Substitutions in a minibinder against a carboxymuconolactone decarboxylase family protein

The target is a carboxymuconolactone decarboxylase family protein from Sphingomonadaceae.

Target sequence: MSEEMRRATGRQTFEEILGLPAGDPATPLMVAAQDFVFAEVWNRPGLDRRSRRWITLASVAAAGSPTAIHAYALAGLASGDLTMPELREFTLQFAIFQGFPKAVEVERILDEIARAQEDQLL

Starting binder: SKIERVKRKLEKMSEDELKYMLALFEAAKDKKVAAIFLRYVANENSEEGEEPLEPFTDEELDEAIEIIEELIEEKEAAQ

Nothing here is measured experimentally; all structures and binding effects are computational predictions.

1. The first mutant changes the binder's alanine 23 to leucine (helix 2), valine 33 to threonine (helix 3), and, in a loop, glutamate 47 to aspartate and glutamate 51 to proline. Ala23 rests on target Pro21 and Val33 on target Gly19 and Leu74; neither glutamate makes a steady contact. My guess from the predictions is that this greatly weakens binding. No reliable pose emerges. A hydroxyl may suit the greasy Leu74 patch poorly, but it is not tested alone.

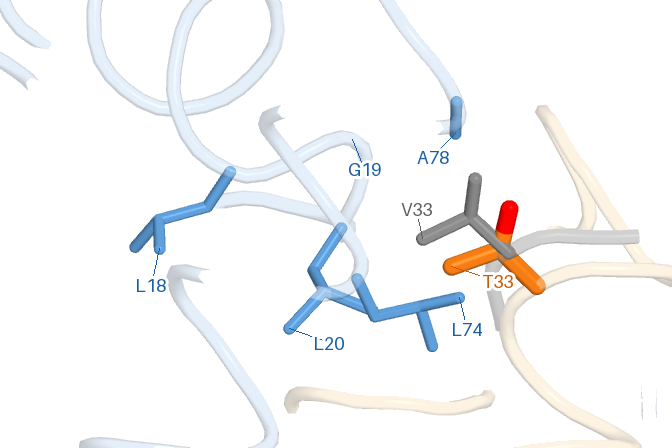
Valine 33 to threonine near target Gly19 and Leu74, with the old side chain gray, the new one orange and target residues blue. Only one of the repeated predictions is pictured each time, with dashes for its possible hydrogen bonds; a bond that most other predictions lack is treated as absent in the text.

2. Again from the start, arginine 39 and tyrosine 40, in helix 3, both go to leucine. Arg39 forms a salt bridge with target Asp119, and Tyr40 lies against target Pro66, His70 and Glu112. Modeling suggests that the binder roughly retains its affinity. Leu39 loses the bridge, while Leu40 touches target His70, Glu112 and Ile113, and binder Phe37 picks up His70. That repacking may offset the loss, but the starting design stays.

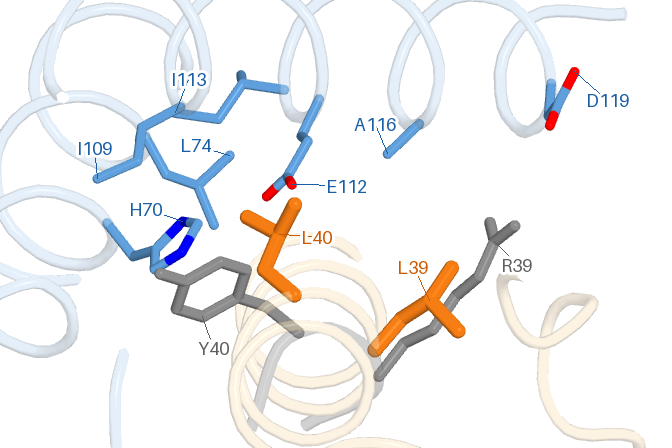
Leucines replacing Arg39 and Tyr40, with target His70, Glu112, Ile113 and Asp119.

3. This mutant takes aspartate 30 to asparagine (helix 2), tyrosine 40 to phenylalanine, glutamate 44 to glutamine (helix 3) and glutamate 48 to proline (loop). Tyr40 covers target Pro66 and His70, Glu44 pairs with target Arg108, and the others have no steady partner. The set is a large predicted loss for binding. The complex is too uncertain to show which substitution matters.

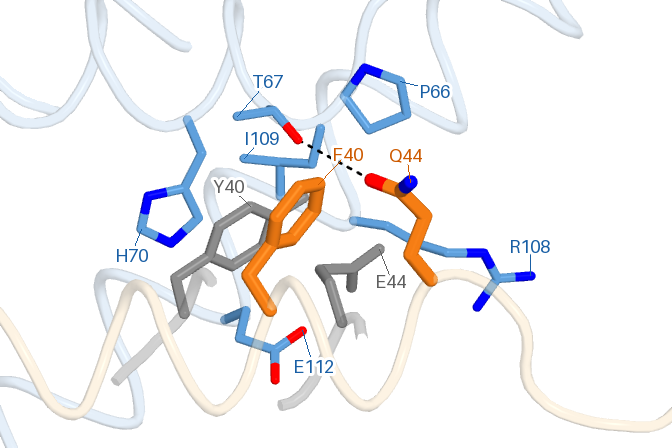
Tyrosine 40 to phenylalanine and glutamate 44 to glutamine, near target His70 and Arg108.

4. Within helix 3, valine 33 goes to glutamine, tyrosine 40 to phenylalanine, alanine 42 to leucine and glutamate 44 to lysine. The old residues touch target Gly19 and Leu74 (Val33), Pro66, His70 and Glu112 (Tyr40), and Arg108 (Glu44); Ala42 has no steady contact. Going by the model, my guess is that this strengthens binding, and it becomes the best design so far. Gln33 keeps valine's packing, adds target Ala78 and hydrogen-bonds to the target's Leu18 backbone. Phe40 stays on Pro66 and His70, Lys44 hydrogen-bonds to target Thr67, and Leu42 remains off the interface. Long side chains with polar tips plausibly help by reaching new partners, though the credit belongs to the set.

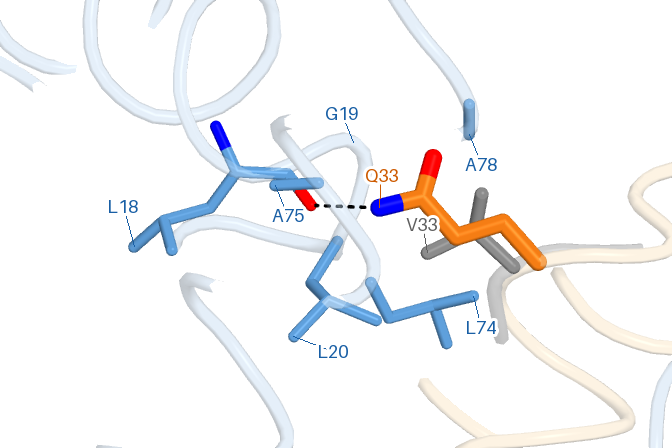
Valine 33 to glutamine, with target Leu18, Gly19, Leu74 and Ala78.

5. On that new background, alanine 23 goes to phenylalanine, lysine 32 to leucine (helix 3), arginine 39 to tyrosine and phenylalanine 40 to leucine. Ala23 sits on target Pro21, Lys32 grazes target Gln120 and Leu121, Arg39 bonds to target Asp119 and Gln120, and Phe40 covers target Pro66 and His70. Modeling suggests that the binder loses much of its affinity. It finds no convincing placement, perhaps because polar contacts and ring packing go together.

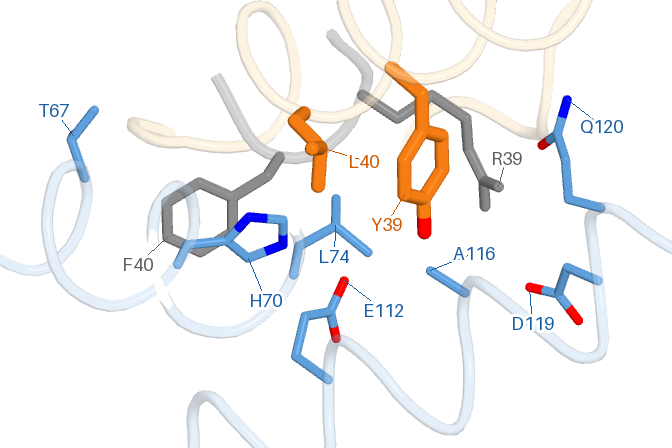
Phenylalanine 40 to leucine and arginine 39 to tyrosine, laid onto the earlier pose near target His70 and Asp119.

6. Next come glutamate 51 to proline (loop) and aspartate 58 to glutamine (helix 4), where neither old residue steadily touches the target. The pair is a predicted gain for binding and joins the best design so far. The new residues make no steady contact either, but binder Lys32 now hydrogen-bonds to the backbone of target Gln117 and lies against Gln117 and Leu122. The effect looks indirect: proline may stiffen the loop, and less negative charge may suit this acidic target.

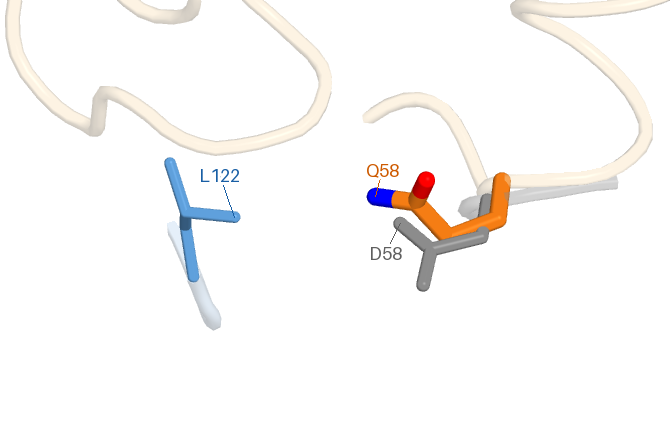
Aspartate 58 to glutamine, shown with target Leu122.

7. This mutant combines tyrosine 20 to phenylalanine (helix 2), aspartate 30 to phenylalanine, phenylalanine 37 to leucine (helix 3) and arginine 39 to lysine. Tyr20 hydrogen-bonds to the target's Pro21 backbone, Asp30 brushes target Leu122, Phe37 nestles against target Leu20, Thr67 and Ala71, and Arg39 holds target Asp119 and Gln120. I would guess from the prediction that binding weakens sharply. No pose is trustworthy. Even conservative substitutions may add up, here removing a hydroxyl and a well-packed ring.

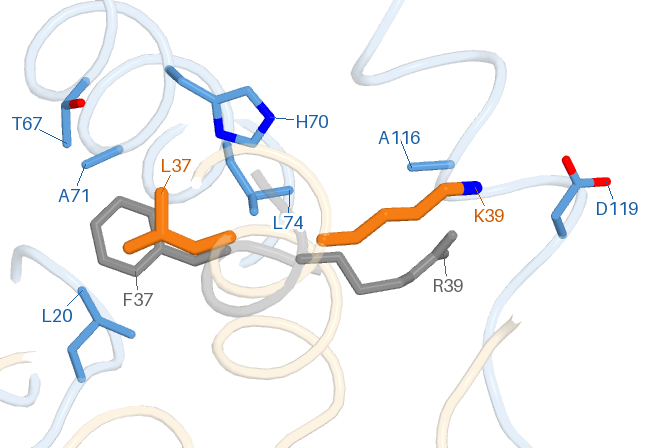
Phenylalanine 37 to leucine and arginine 39 to lysine, near target Leu20, Ala71 and Asp119.

8. Here tyrosine 20 goes to leucine, leucine 24 to isoleucine (helix 2), and arginine 39 and lysine 44 both to asparagine. Tyr20 and, lightly, Leu24 touch target Pro21; Arg39 reaches target Asp119 and Gln120, and Lys44 target Thr67. The modeled binder loses a great deal of affinity. Binder Leu20 only skims target Gly23, Ile24 grazes Pro21, Asn39 loses its partners and Asn44 keeps only faint contact. The shorter side chains probably cannot span the gaps.

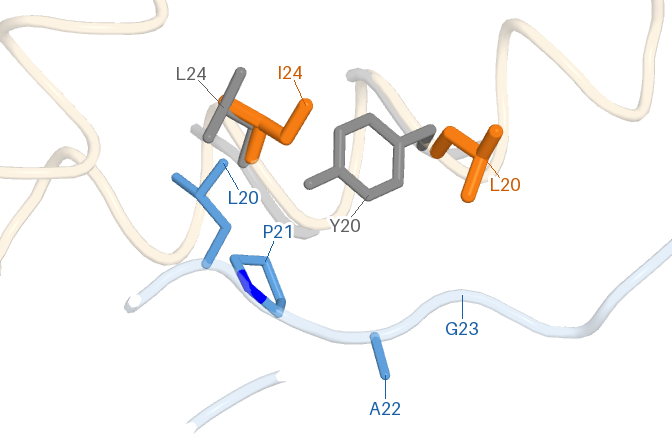
Tyrosine 20 to leucine and leucine 24 to isoleucine, beside target Pro21 and Gly23.

9. Along helix 3, isoleucine 36 goes to valine, phenylalanine 37 to methionine, and phenylalanine 40 and lysine 44 both to threonine. Ile36 fits against target Leu74, Ala116, Gln117 and Gln120, while the others cover target Leu20, Thr67 and His70 and their neighbors. This is a heavy computed loss for binding. No dependable complex forms, likely because so much hydrophobic bulk leaves the main binding face.

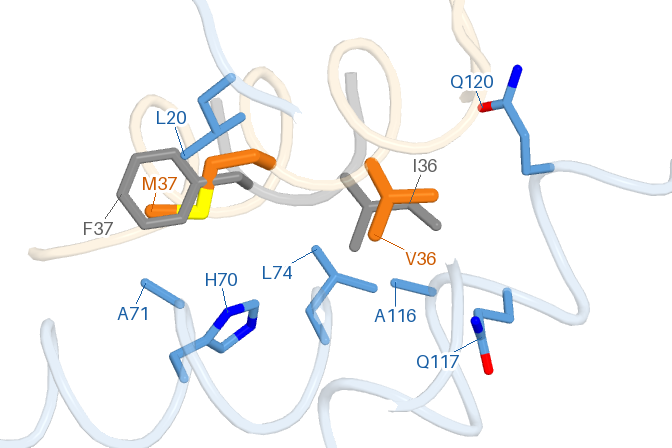
Isoleucine 36 to valine and phenylalanine 37 to methionine, with target Leu20, Leu74 and Ala116.

10. The substitutions are tyrosine 20 to phenylalanine, alanine 27 to glutamine (helix 2), phenylalanine 40 to methionine and proline 55 to aspartate (loop). Tyr20 and Ala27 touch target Pro21, Phe40 target His70, and Pro55 target Asp119 and Gln120. My model-based guess is that binding becomes much weaker. The binder docks differently, with Met40 on target Ala75, Ala78 and Ser79, and Asp55 unfavorably near target Glu15. An acid beside Asp119 may have helped disfavor the original pose.

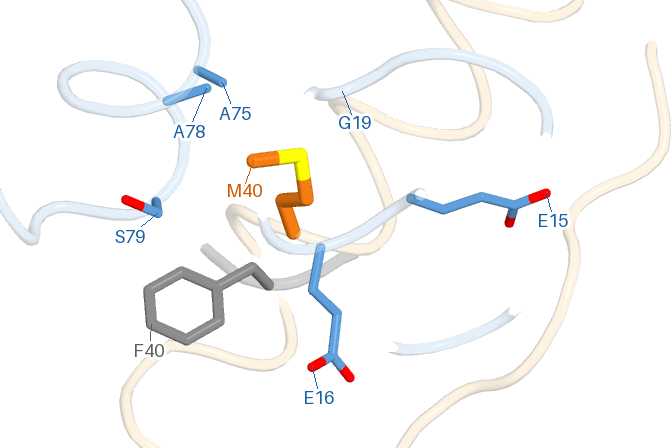
Phenylalanine 40 to methionine near target Ala75, Ala78 and Ser79, with the old binder laid onto the new pose.

11. Now alanine 27 goes to proline, isoleucine 36 to alanine, phenylalanine 37 to tyrosine and lysine 44 to phenylalanine. Their respective target partners include Pro21, Leu74, Ala71 and Thr67. Modeling suggests a steep drop in affinity. The binder's position is unresolved; proline could distort helix 2, and alanine probably leaves a hole where Ile36 packs.

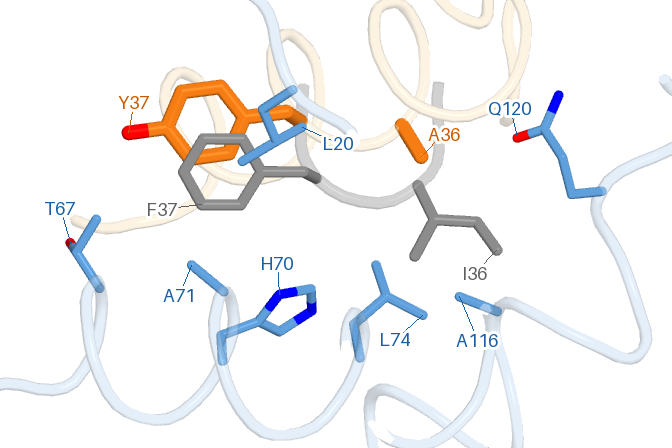
Phenylalanine 37 to tyrosine and isoleucine 36 to alanine, overlaid on the earlier pose near target Ala71 and Leu74.

12. This mutant has aspartate 30 to lysine and glutamate 47 to aspartate. Asp30 just brushes target Leu122, and Glu47 has no steady partner. The pair is predicted to be about binding-neutral and is not kept. Neither new residue holds a contact, which probably explains why even a charge reversal matters little.

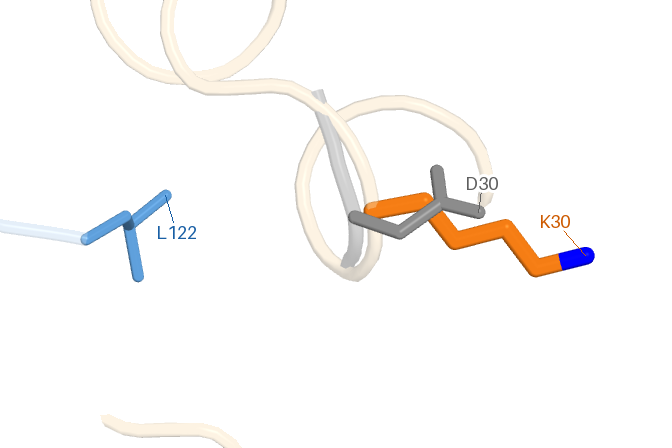
Aspartate 30 to lysine, shown with target Leu122.

13. Alanine 23 goes to asparagine, lysine 32 to arginine, phenylalanine 40 to tyrosine and proline 55 to asparagine. Ala23 touches target Pro21, Lys32 bonds to target Gln117, Phe40 covers target His70, and Pro55 leans on target Asp119 and Gln120. My guess, following the model, is that this badly weakens binding. No credible pose results. Tyr40 is compatible with the starting complex, so I suspect the other substitutions or the combination.

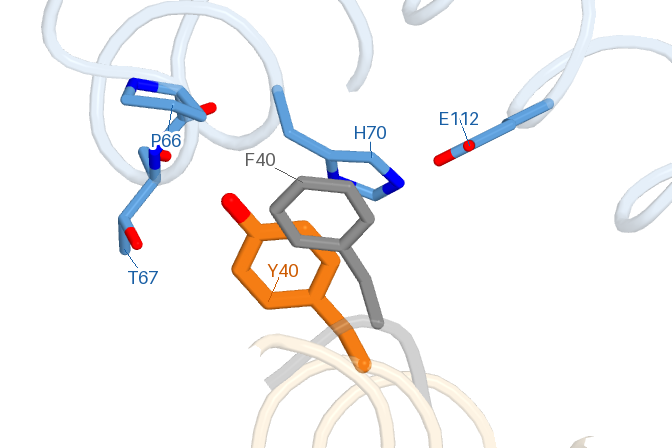
Phenylalanine 40 to tyrosine, placed on the earlier pose by target Pro66, His70 and Glu112.

14. Here leucine 24 goes to isoleucine and phenylalanine 40 to leucine. Leu24 lightly touches target Leu20 and Pro21, and Phe40 lies on target Pro66, His70 and Glu112. Modeling suggests that affinity falls sharply. There is no reliable complex to inspect. Since mutant 2 tolerates Leu40, either its effect depends on context or the beta-branched isoleucine suits helix 2 poorly.

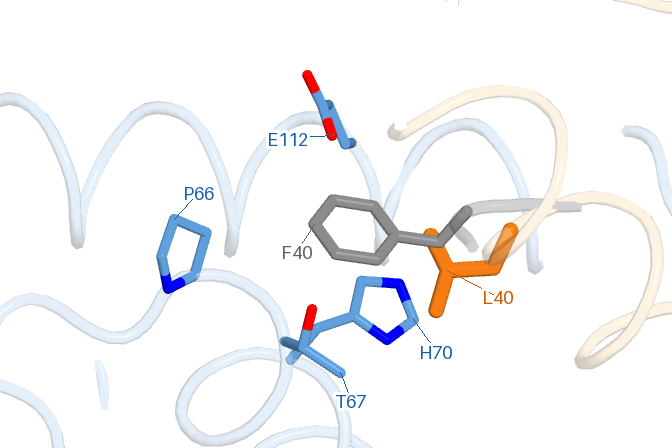
Phenylalanine 40 to leucine, overlaid on the earlier pose near target Pro66 and His70.

15. This mutant takes lysine 44 to glutamate and lysine 75 to leucine (helix 4). Lys44 hydrogen-bonds to target Thr67; Lys75 has no steady contact. The pair is a large predicted loss for binding. Glu44 regains its salt bridge with target Arg108 but sits near target Glu105 and Glu112, and binder Tyr20 and Ala23 let go of target Pro21. Leu75 stays off the interface. Repulsion plausibly outweighs the bridge, though position 44 is not isolated.

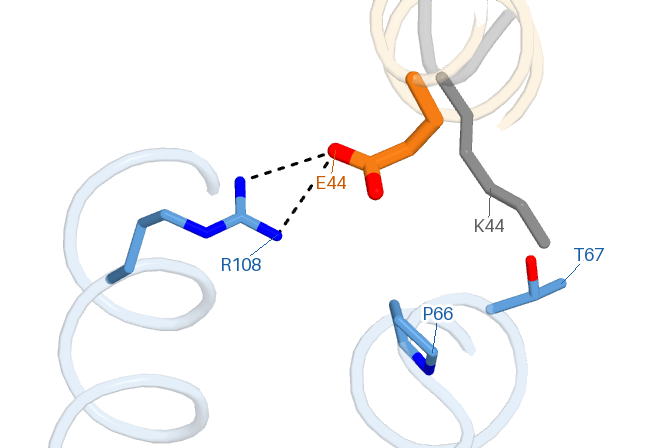
Lysine 44 to glutamate, with target Pro66, Thr67 and Arg108.

16. In helix 2, lysine 29 and aspartate 30 both go to isoleucine. Each only grazes target Leu122. From the prediction, I guess that binding weakens greatly. No firm pose appears, which such faint contacts do not explain; adjacent beta-branched residues might unsettle the end of the helix.

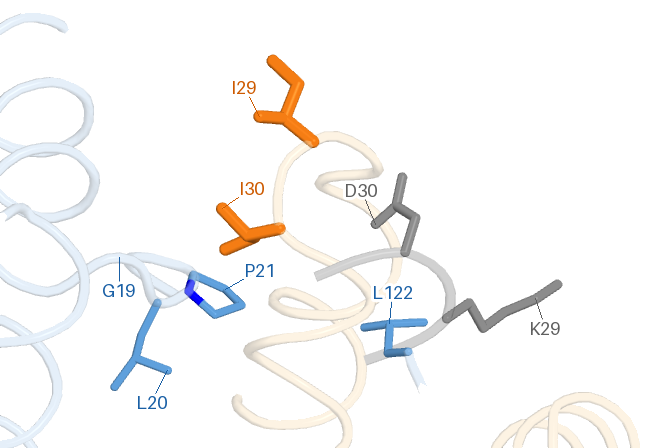
Isoleucines replacing Lys29 and Asp30, laid onto the earlier pose with target Pro21 and Leu122.

17. The substitutions are tyrosine 20 to glutamate, alanine 23 to leucine, lysine 29 to asparagine and lysine 31 to isoleucine (loop). Tyr20 and Ala23 sit on target Pro21, and both lysines skim target Leu122. In the model, the binder loses much of its affinity. Its placement is uncertain, possibly because glutamate cannot replace a ring lying on proline.

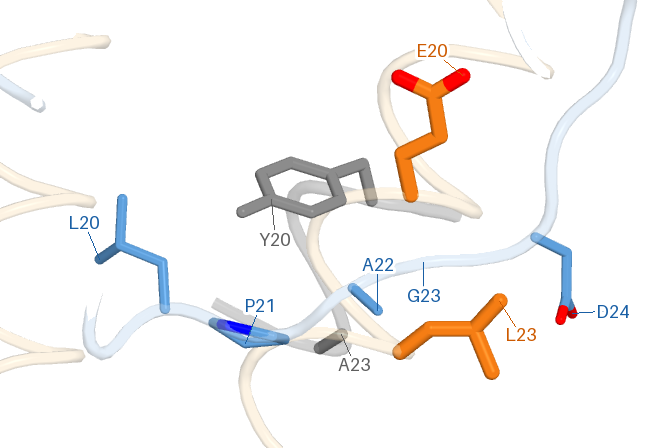
Tyrosine 20 to glutamate and alanine 23 to leucine, overlaid on the earlier pose near target Pro21 and Gly23.

18. This mutant reverts glutamine 33 to valine and glutamine 58 to aspartate. Gln33 bonds to the target's Leu18 backbone and touches target Gly19, Leu74 and Ala78; Gln58 has no steady partner. The reversion is a major computed loss for binding. No pose is dependable. At least one glutamine evidently matters on this background, perhaps through reach at 33 or charge at 58.

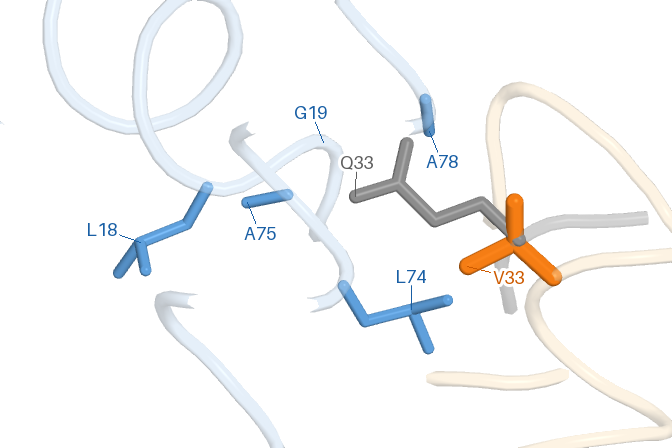
Glutamine 33 to valine, near target Leu18, Leu74 and Ala78.

19. Here alanine 23 goes to leucine, aspartate 30 to asparagine, glutamine 33 to proline and glutamate 63 to glutamine (helix 4). Ala23 touches target Pro21, Asp30 grazes target Leu122, Gln33 bonds to target Leu18, and Glu63 has no steady contact. My guess from the model is that binding is essentially unchanged, so the mutant is not adopted. Leu23 keeps Pro21, and Pro33 loses the hydrogen bond but holds target Leu74 and Ala78. Binder Lys32 gains a bond to the target's Gln120 backbone, which may compensate. Proline probably fits because 33 lies near the start of its helix.

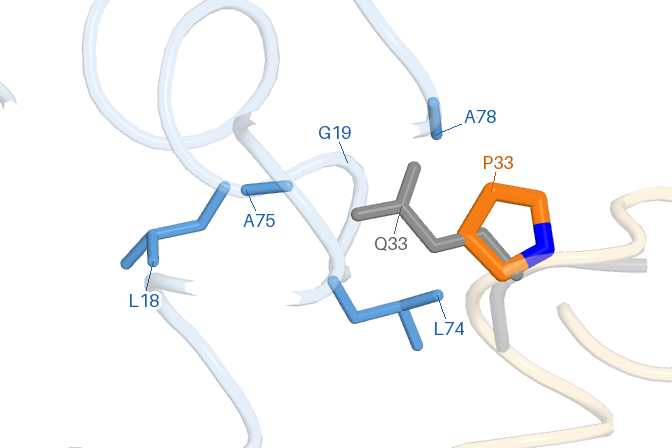
Glutamine 33 to proline, with target Leu18, Leu74 and Ala78.

The best design overall is mutant 6, which carries the substitutions of mutant 4 plus Pro51 and Gln58. It is predicted to bind better than the start, with a confidently modeled interface.

Final binder: SKIERVKRKLEKMSEDELKYMLALFEAAKDKKQAAIFLRFVLNKNSEEGEPPLEPFTQEELDEAIEIIEELIEEKEAAQ

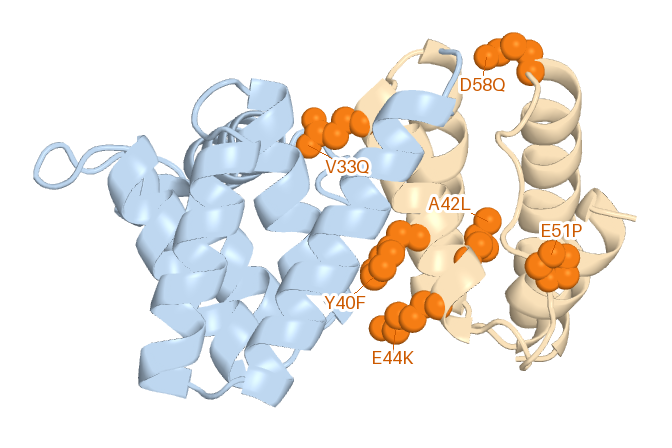
The final complex, with the target pale blue, the binder pale orange and side chains that differ from the start as orange spheres.

The predictions favor a hydrophobic face on binder helix 3: Ile36 against target Leu74 and Ala116, Phe37 against target Leu20 and Ala71, and preferably Phe40 over target Pro66 and His70. On helix 2, they favor Tyr20 packing and hydrogen-bonding at target Pro21, supported by alanine at 27 and alanine or leucine at 23.

Around that core, they favor long polar side chains: Lys32 to target Gln117, Arg39 to target Asp119 and Lys44 to target Thr67, with Pro55 alongside target Gln120. Position 33 does well with residues that reach target Leu74 and Ala78, as glutamine and proline do. The bonds made by Gln33 and Arg39 can each be lost in some combinations.

They disfavor shrinking the core, replacing Tyr20, placing acids at 44 or 55, and putting isoleucines at both 29 and 30. These lessons come from combined substitutions, so they are firmer for groups of positions than for any single residue.